Scientist: The target is holo-[acyl-carrier-protein] synthase from the Bacillus cereus group: MILGIGFDLVEIERVSRIYKRSPRILQTFLTNKEKVYFDQIMNEHRKFEWLSGRFSAKEAAIKAISSGLGILIKFTDIEILYDELGRPTICLTDEIQSKLLFRVNWNLSITHTKTTAGAFVIIEKIL

The starting nanobody binder, numbered sequentially: QVQLVESGGGLVQAGGSLKVSCAASGRDVFILIFAWFRQAPGKEREFVSGINWLGRTLYADSVKGRFTISRDNTKNTVSLQMDSLKPEDTAVYYCAAIDGYLSLGYIRYLVDYWGQGTQVTVSS

Predicted starting complex, target first:
């Protein structure tokens, strides 16, 4: 059963411009592990594709959880790393996870054009 | 260490316009989310408008189409242009800031810093 849906788009240039003005912006929406991964990306265009993808994915995730479950969370409560198949995977902190009445599956897709990053999230109930 | 100082309040006739401003001071204030709230006598403080560091905006339904929030990153100011004012817009208007990122729809729950407010009075 689908519990929530979220979608977001962001212009990569806007994200890159704000980052270049103040790199501390990462503290507002990335976890420490995500910041480590970001720092390892050497190609500048790929770096801001990645950053914009994480921003849109977290915004989509929050929209999905808020519309379906009514739980308020910050972007730093969400960690998007890779599974063993290299797919981006959503993890919540144990504290936030304990507020859920039941287990859920997160379904995430992230994509980019040259100028835009986008993400789509579906939350499903686990029986 | 974020300080917020509102200005620009005053008396205006119904149908008129007024602009309130908020000067933000502190380290890296341009990465904060800013909002305006208002409180009429005998009522609870309510959300009016918000703006994030990407320039995305949100408006309460009661002000949508009449009010415009904006930010000036060179002056570190956040402004609320209020057009087509009604007597029910009479309130103390508060500048607010959030340290951290969240979807604008939840801004009312996580305010970190408040200004002292500026009075807006709309006479009929």
């Amino acid at each position: 059963m689908i519990l929530g849906i979220g979608f977001d788009l962001v212009e990569i240039e806007r994200v890159s411009r704000i980052y270049k003005r103040s790199p501390r912006i990462l503290q507002t929406f990335l976890t420490n592990k995500e910041k480590v991964y970001f720092d390892q990306i050497m190609n500048e265009h790929r770096k801001f594709e990645w950053l914009s993808g994480r921003f849109s994915a977290k915004e989509a995730a929050i929209k999905a959880i808020s519309s379906g479950l009514g739980i308020l969370i910050k972007f730093t409560d969400i960690e998007i790393l890779y599974d063993e198949l290299g797919r981006p995977t959503i993890c919540l902190t144990d504290e936030i996870q304990s507020k859920l009445l039941f287990r859920v599956n997160w379904n995430l897709s992230i994509t980019h054009t040259k100028t835009t990053a986008g993400a789509f999230v579906i939350i499903e109930k686990i029986l | 260490q974020v300080q917020l100082v509102e200005s620009g309040g005053g008396l205006v006739q119904a149908g008129g316009s007024l602009k309130v401003s908020c000067a933000a001071s502190g380290r890296d204030v341009f990465i904060l989310i800013f909002a305006w709230f208002r409180q009429a006598p005998g009522k609870e403080r309510e959300f009016v408008s918000g703006i994030n560091w990407l320039g995305r905006t949100l408006y309460a339904d009661s002000v949508k189409g009449r009010f415009t929030i904006s930010r000036d990153n060179t002056k570190n100011t956040v402004s609320l242009q209020m057009d087509s004012l009604k007597p029910e817009d009479t309130a103390v208007y508060y500048c607010a800031a959030i340290d951290g990122y969240l979807s604008l729809g939840y801004i009312r729950y996580l305010v970190d810093y408040w200004g002292q407010g500026t009075q807006v009075t709309v006479s009929s």

All structures and binding outcomes here are computed, not measured.

What does L110S do to binding?

Colleague: Predicted binding holds steady, so the starting design stays. Leu110 in the binder's CDR3 only grazes target Lys74, and serine makes no lasting contact, so there is probably little to lose.

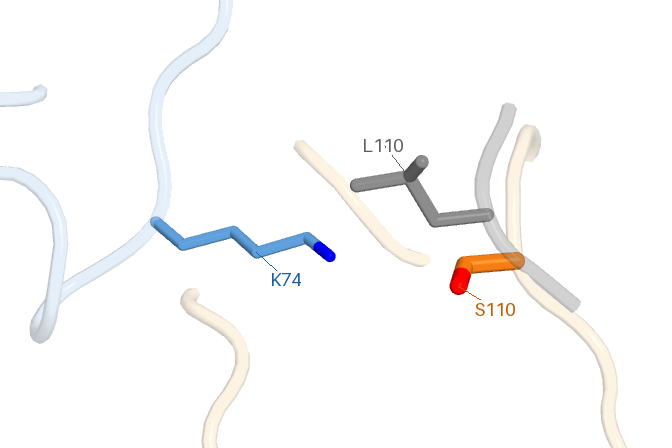
L110S near target Lys74, with the old side chain gray, the new one orange and target residues blue. Here and below, any dashes link polar atoms that lie close in one sampled model; the text counts only contacts that most of the models share.

Scientist: Are R27Y and Y109F favourable together?

Colleague: They are predicted to be neutral and are not kept. In CDR1, Tyr27 removes a positive charge near target Arg24 but hardly touches it. In CDR3, Phe109 rests against target Leu72 just as tyrosine does.

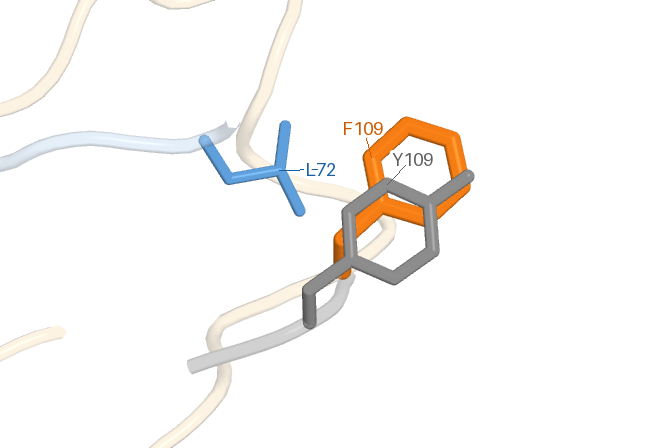
Y109F beside target Leu72.

Scientist: Could F30V with Y101R give a tighter hold?

Colleague: Yes, a much tighter predicted hold, making this the best design so far. Val30 in CDR1 keeps target Ser22 but releases Arg21. Arg101 in CDR3 gives up target Phe55, lies against Thr28, Lys74 and Thr76, and forms a backbone-to-backbone hydrogen bond with Phe75. That bond and new packing by binder Ile31 and Leu54 may outweigh the like charge of target Lys74, though neither substitution can be credited alone.

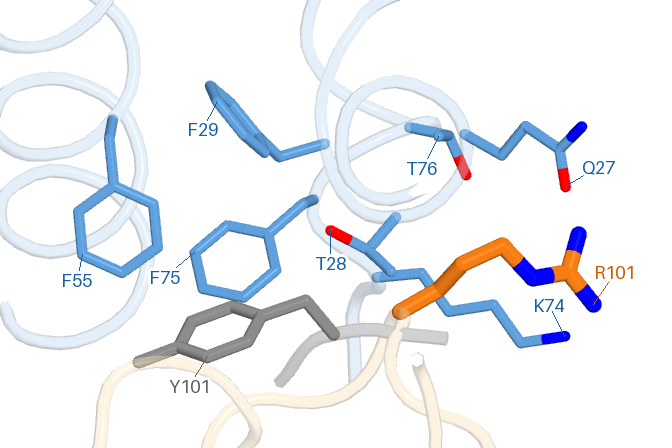
Y101R among target Thr28, Phe55, Lys74, Phe75 and Thr76.

Scientist: Does L54I with G100L at least match the best design so far?

Colleague: No, it falls far short in the predictions, with no reliable bound arrangement. Leu54 in CDR2 normally fits against target Arg14, Val15 and Phe55, while Gly100 in CDR3 skims Thr28 and Phe75. Altered branching or added bulk could be responsible.

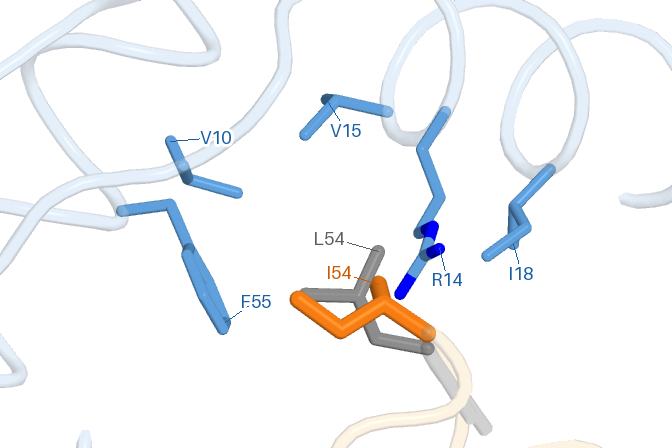
L54I near target Arg14, Val15 and Phe55.

Scientist: Does I31G with W53T bind more or less avidly?

Colleague: Far less avidly, as modelled. Glycine strips away CDR1's packing against target Arg24 and Ile25. Trp53 in CDR2 covers target Ile18, Ile25, Phe29 and Phe55 and hydrogen-bonds to Thr28, whereas threonine reaches only Ile25. Both smaller residues probably leave hydrophobic surface uncovered.

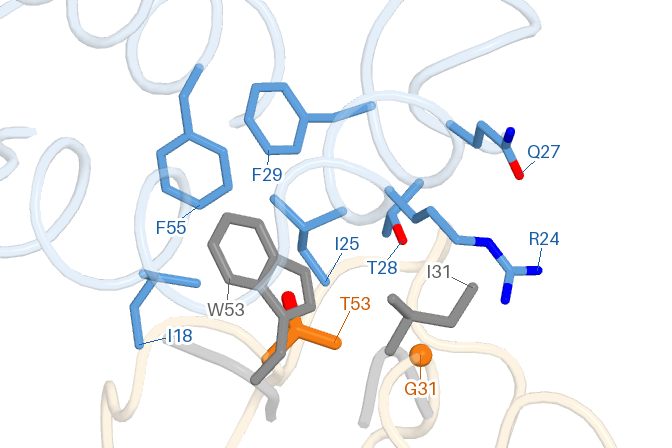
W53T and I31G near target Ile18, Ile25, Thr28, Phe29 and Phe55.

Scientist: Is the binder improved by W53M alone?

Colleague: It appears not; predicted binding worsens sharply. Methionine keeps target Ile18 and Ile25 but loses both phenylalanines and the Thr28 hydrogen bond. Hydrophobicity alone seems a poor substitute for tryptophan's broad ring.

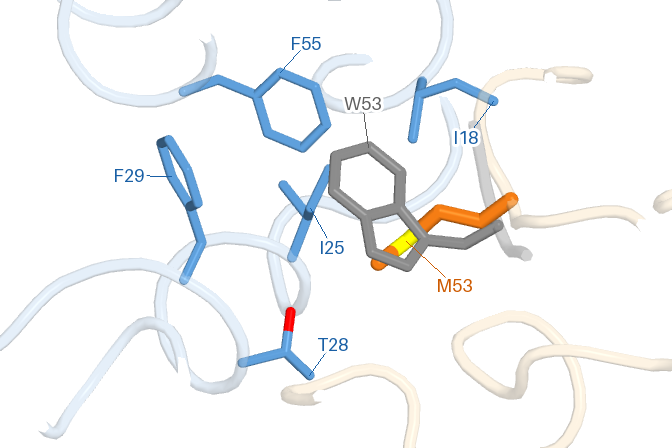
W53M near target Ile18, Ile25, Phe29 and Phe55.

Scientist: What does L102Y do?

Colleague: It strengthens predicted binding and joins the best design so far. Leu102 in CDR3 lies against only target Lys74, while tyrosine spans Leu72, Ile73 and Lys74. Binder Tyr106 also gains a hydrogen bond to the target's Ile73 backbone. Fuller coverage of this loop apparently outweighs a lost salt bridge between binder Asp99 and target Lys74.

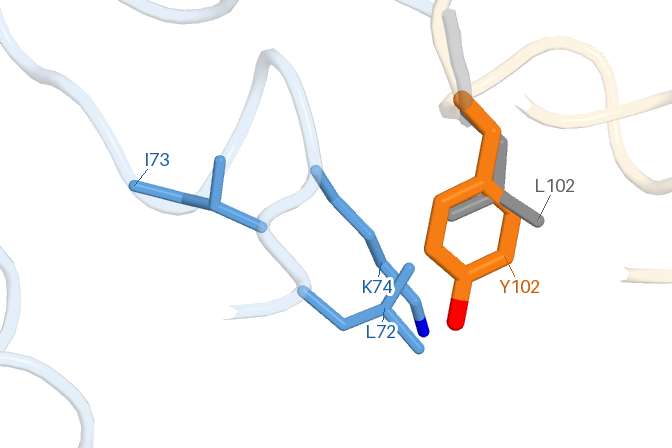
L102Y along target Leu72, Ile73 and Lys74.

Scientist: Is S103K a favourable change?

Colleague: No, it is predicted to be strongly unfavourable. Ser103 in CDR3 hydrogen-bonds to target Glu59 and nestles against Ile62. Lysine might seem suited to glutamate, yet it holds no stable contact, and binder Tyr102 and Tyr106 lose some packing. It is probably too long for the site.

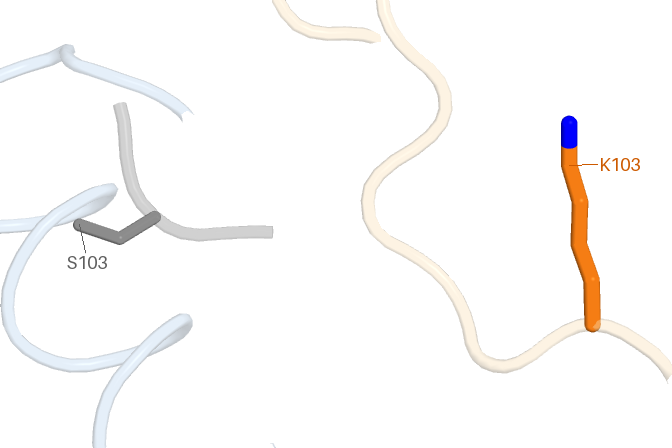
S103K with the old binder laid onto the new pose and no target residue close enough to be drawn.

Scientist: Could R56P tighten the hold?

Colleague: No, the modelled hold is much looser. Arg56 in CDR2 forms a salt bridge with target Asp8 and a hydrogen bond to the Leu9 backbone. Proline, uncharged and unable to donate hydrogen bonds, supplies neither.

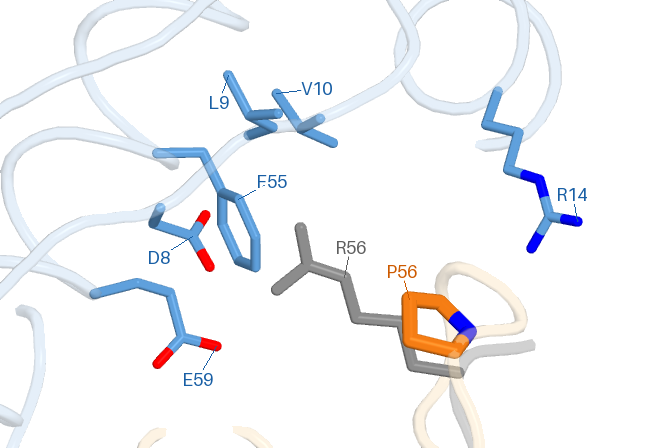
R56P near target Asp8, Leu9 and Glu59.

Scientist: Does I31L with Y109R clear the bar set by the best design so far?

Colleague: Yes, it is predicted to surpass it, and both substitutions carry forward. Leu31 touches target Ile25 and Thr28 as isoleucine does. Tyr109 has no lasting contact by this stage, and arginine merely brushes target Leu72, while binder Trp53 loses target Ile18. These contacts do not explain the gain.

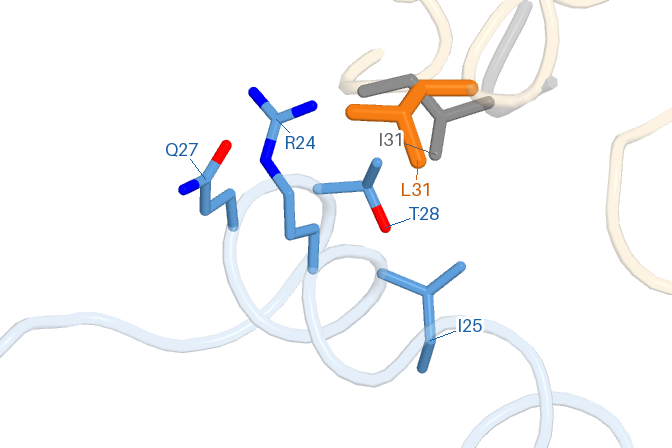
I31L beside target Ile25 and Thr28.

Scientist: Does Y102L with Y106H bind more or less avidly?

Colleague: Less avidly, by prediction. Leu102 undoes an earlier gain and releases target Ile73. Tyr106, also in CDR3, sits against target Ile62 and Leu72 and hydrogen-bonds to Ser66 and the Ile73 backbone. Histidine retains only Leu72, perhaps because it is shorter.

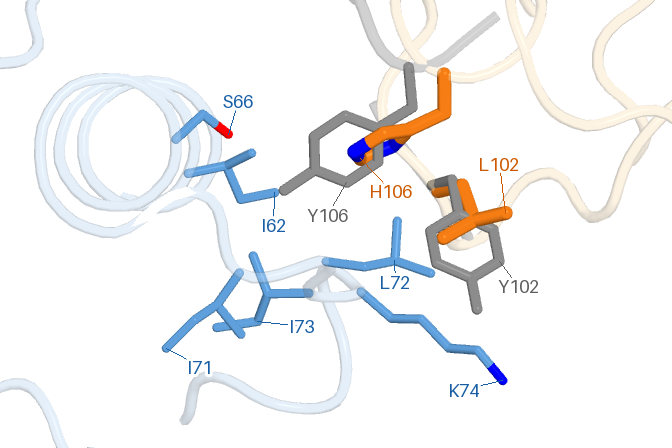
Y106H and Y102L near target Ile62, Ser66, Leu72, Ile73 and Lys74.

Scientist: Is the binder improved by G55R with Y102G?

Colleague: It appears not; predicted binding is far worse, and no convincing complex emerges. Gly55 in CDR2 sits just by target Arg14, where arginine could bring crowding and repulsion. Gly102 removes the ring that covers target Ile73 and Lys74. Either could be the cause.

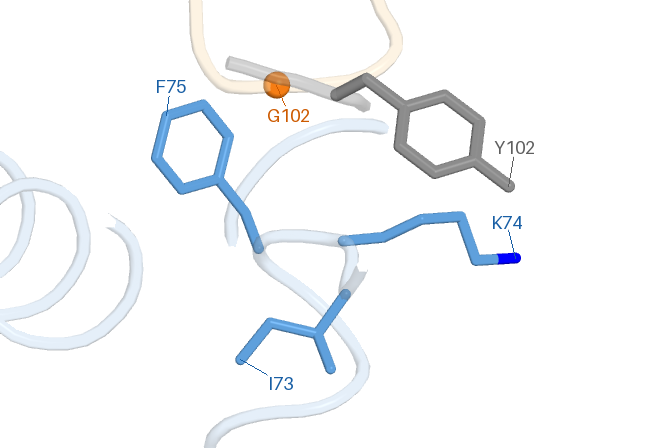
Y102G near target Ile73, Lys74 and Phe75.

Scientist: What do G100P and Y106Q do?

Colleague: They weaken predicted binding. Pro100 settles against target Thr28, but binder Leu31 and Trp53 lose that contact. Gln106 keeps target Leu72 and the Ile73 backbone bond while giving up Ile62 and Ser66, so it replaces tyrosine only in part.

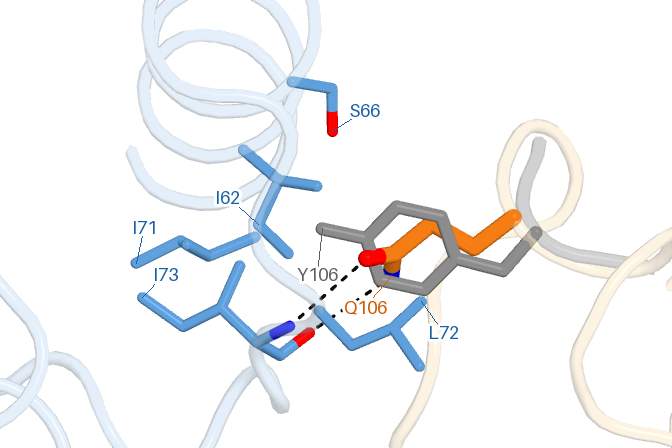
Y106Q near target Ile62, Ser66, Leu72 and Ile73.

Scientist: Are L31R and G100V favourable?

Colleague: No, the pair is computed to be strongly unfavourable. Arg31 hydrogen-bonds to target Thr28 but abandons Ile25 and brings positive charge near Arg24. Val100, like proline, meets target Thr28 while binder Trp53 loses it, suggesting competition for space.

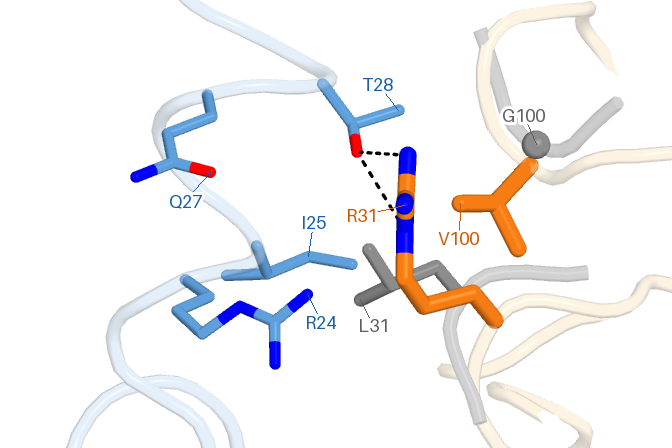
L31R and G100V near target Arg24, Ile25 and Thr28.

Scientist: Could D28T with R56D give a tighter hold?

Colleague: No, a looser one is expected. Thr28 in the binder's CDR1 forfeits aspartate's salt bridge to target Arg24. Arg56 by now bridges both target Asp8 and Glu59. Asp56 pairs with target Arg14 instead, which may soften the loss, but it sits near the like charge of Glu59.

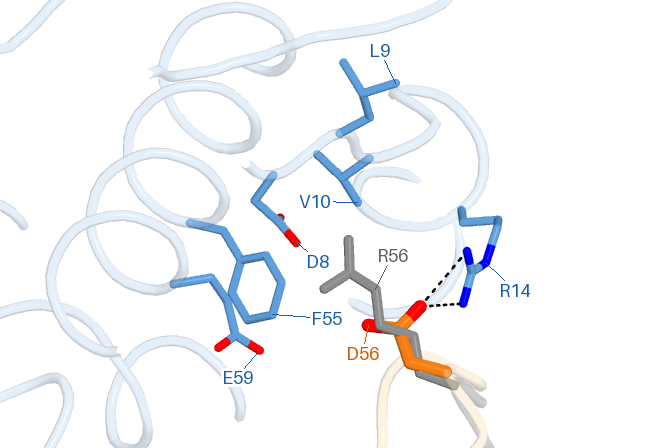
R56D near target Asp8, Arg14 and Glu59.

Scientist: Does R56V with Y102A at least equal the best design so far?

Colleague: No, it is predicted to fall far short, with no dependable placement on the target. Valine cannot form the salt bridges to target Asp8 and Glu59, and alanine offers little surface to Ile73 and Lys74. Two anchors probably go at once.

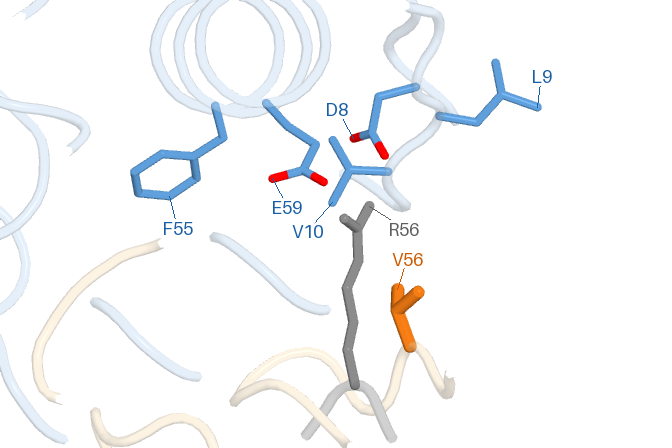
R56V near target Asp8, Leu9 and Glu59.

Scientist: Does L31Y with W53P bind more or less avidly?

Colleague: Less avidly in the model. Tyr31 keeps target Ile25 and trades Thr28 for Arg24. Pro53 only skims target Ile18 and Ile25, leaving both phenylalanines behind. The contacts do not show why this costs less than W53M.

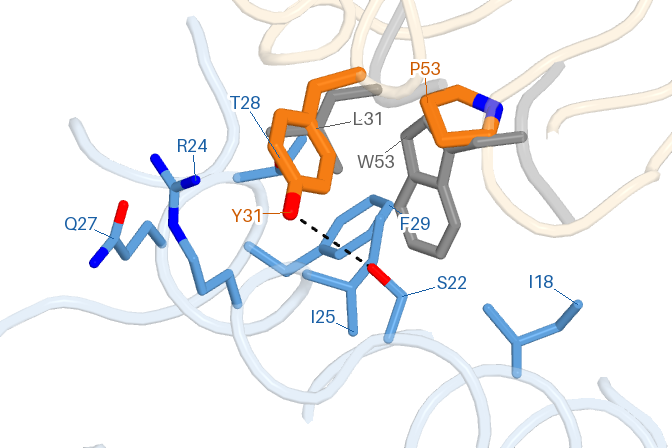
L31Y and W53P near target Ile18, Arg24, Ile25, Thr28 and Phe29.

Scientist: Is the binder improved by L54Q?

Colleague: It appears not; predicted binding drops sharply. Glutamine touches target Val10 and makes a backbone hydrogen bond with Arg14, but loses leucine's packing against Arg14, Val15 and Phe55. A polar amide seems ill suited to this largely hydrophobic spot.

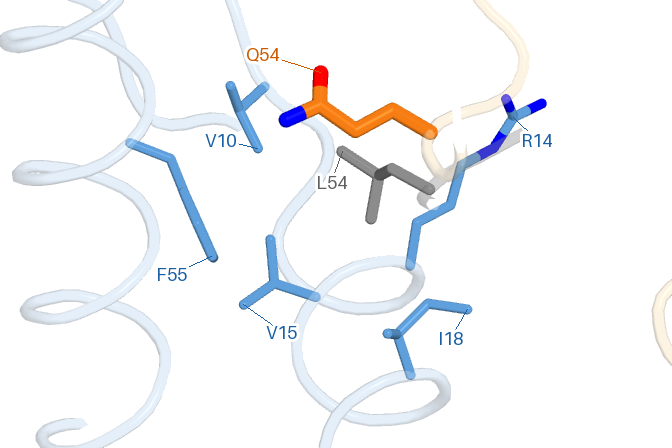
L54Q near target Val10, Arg14, Val15 and Phe55.

Scientist: Which design is best overall?

Colleague: The one carrying F30V, I31L, Y101R, L102Y and Y109R, predicted to bind far better than the start through a confidently modelled interface: QVQLVESGGGLVQAGGSLKVSCAASGRDVVLLIFAWFRQAPGKEREFVSGINWLGRTLYADSVKGRFTISRDNTKNTVSLQMDSLKPEDTAVYYCAAIDGRYSLGYIRRLVDYWGQGTQVTVSS

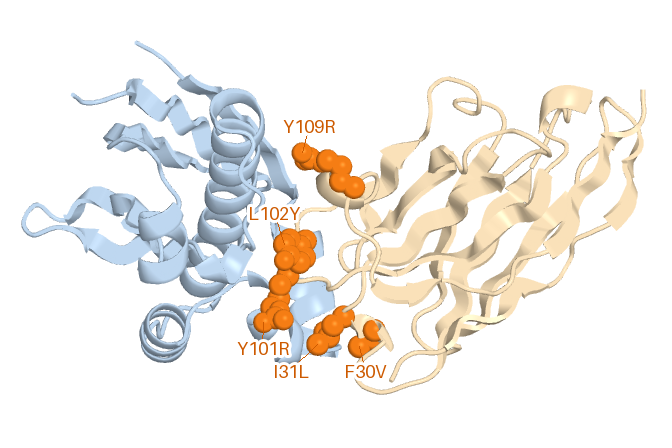
The whole final complex, with the target pale blue, the binder pale orange and side chains that differ from the start as orange spheres.

Scientist: What does this target want from a binder?

Colleague: The predictions favor binder Trp53 and Leu54 over the hydrophobic helical surface around target Val15, Ile25, Phe29 and Phe55, with an aliphatic residue at binder position 31 alongside. They favor Arg56 facing target Asp8 and Glu59, and perhaps Asp28 facing target Arg24.

In CDR3, they favor a small hydrogen-bonding Ser103 by target Glu59, and Tyr102 and Tyr106 along the target's Leu72 to Lys74 loop. Arg101, whose backbone bonds to target Phe75, is favored together with Val30. Binder positions 27 and 110 seem tolerant.

They argue against shrinking Trp53 or the two tyrosines, making position 54 polar, removing Arg56 or putting a long side chain at 103. Every variant replacing Gly55 or Gly100 also fares worse, though always with a second substitution that could be responsible.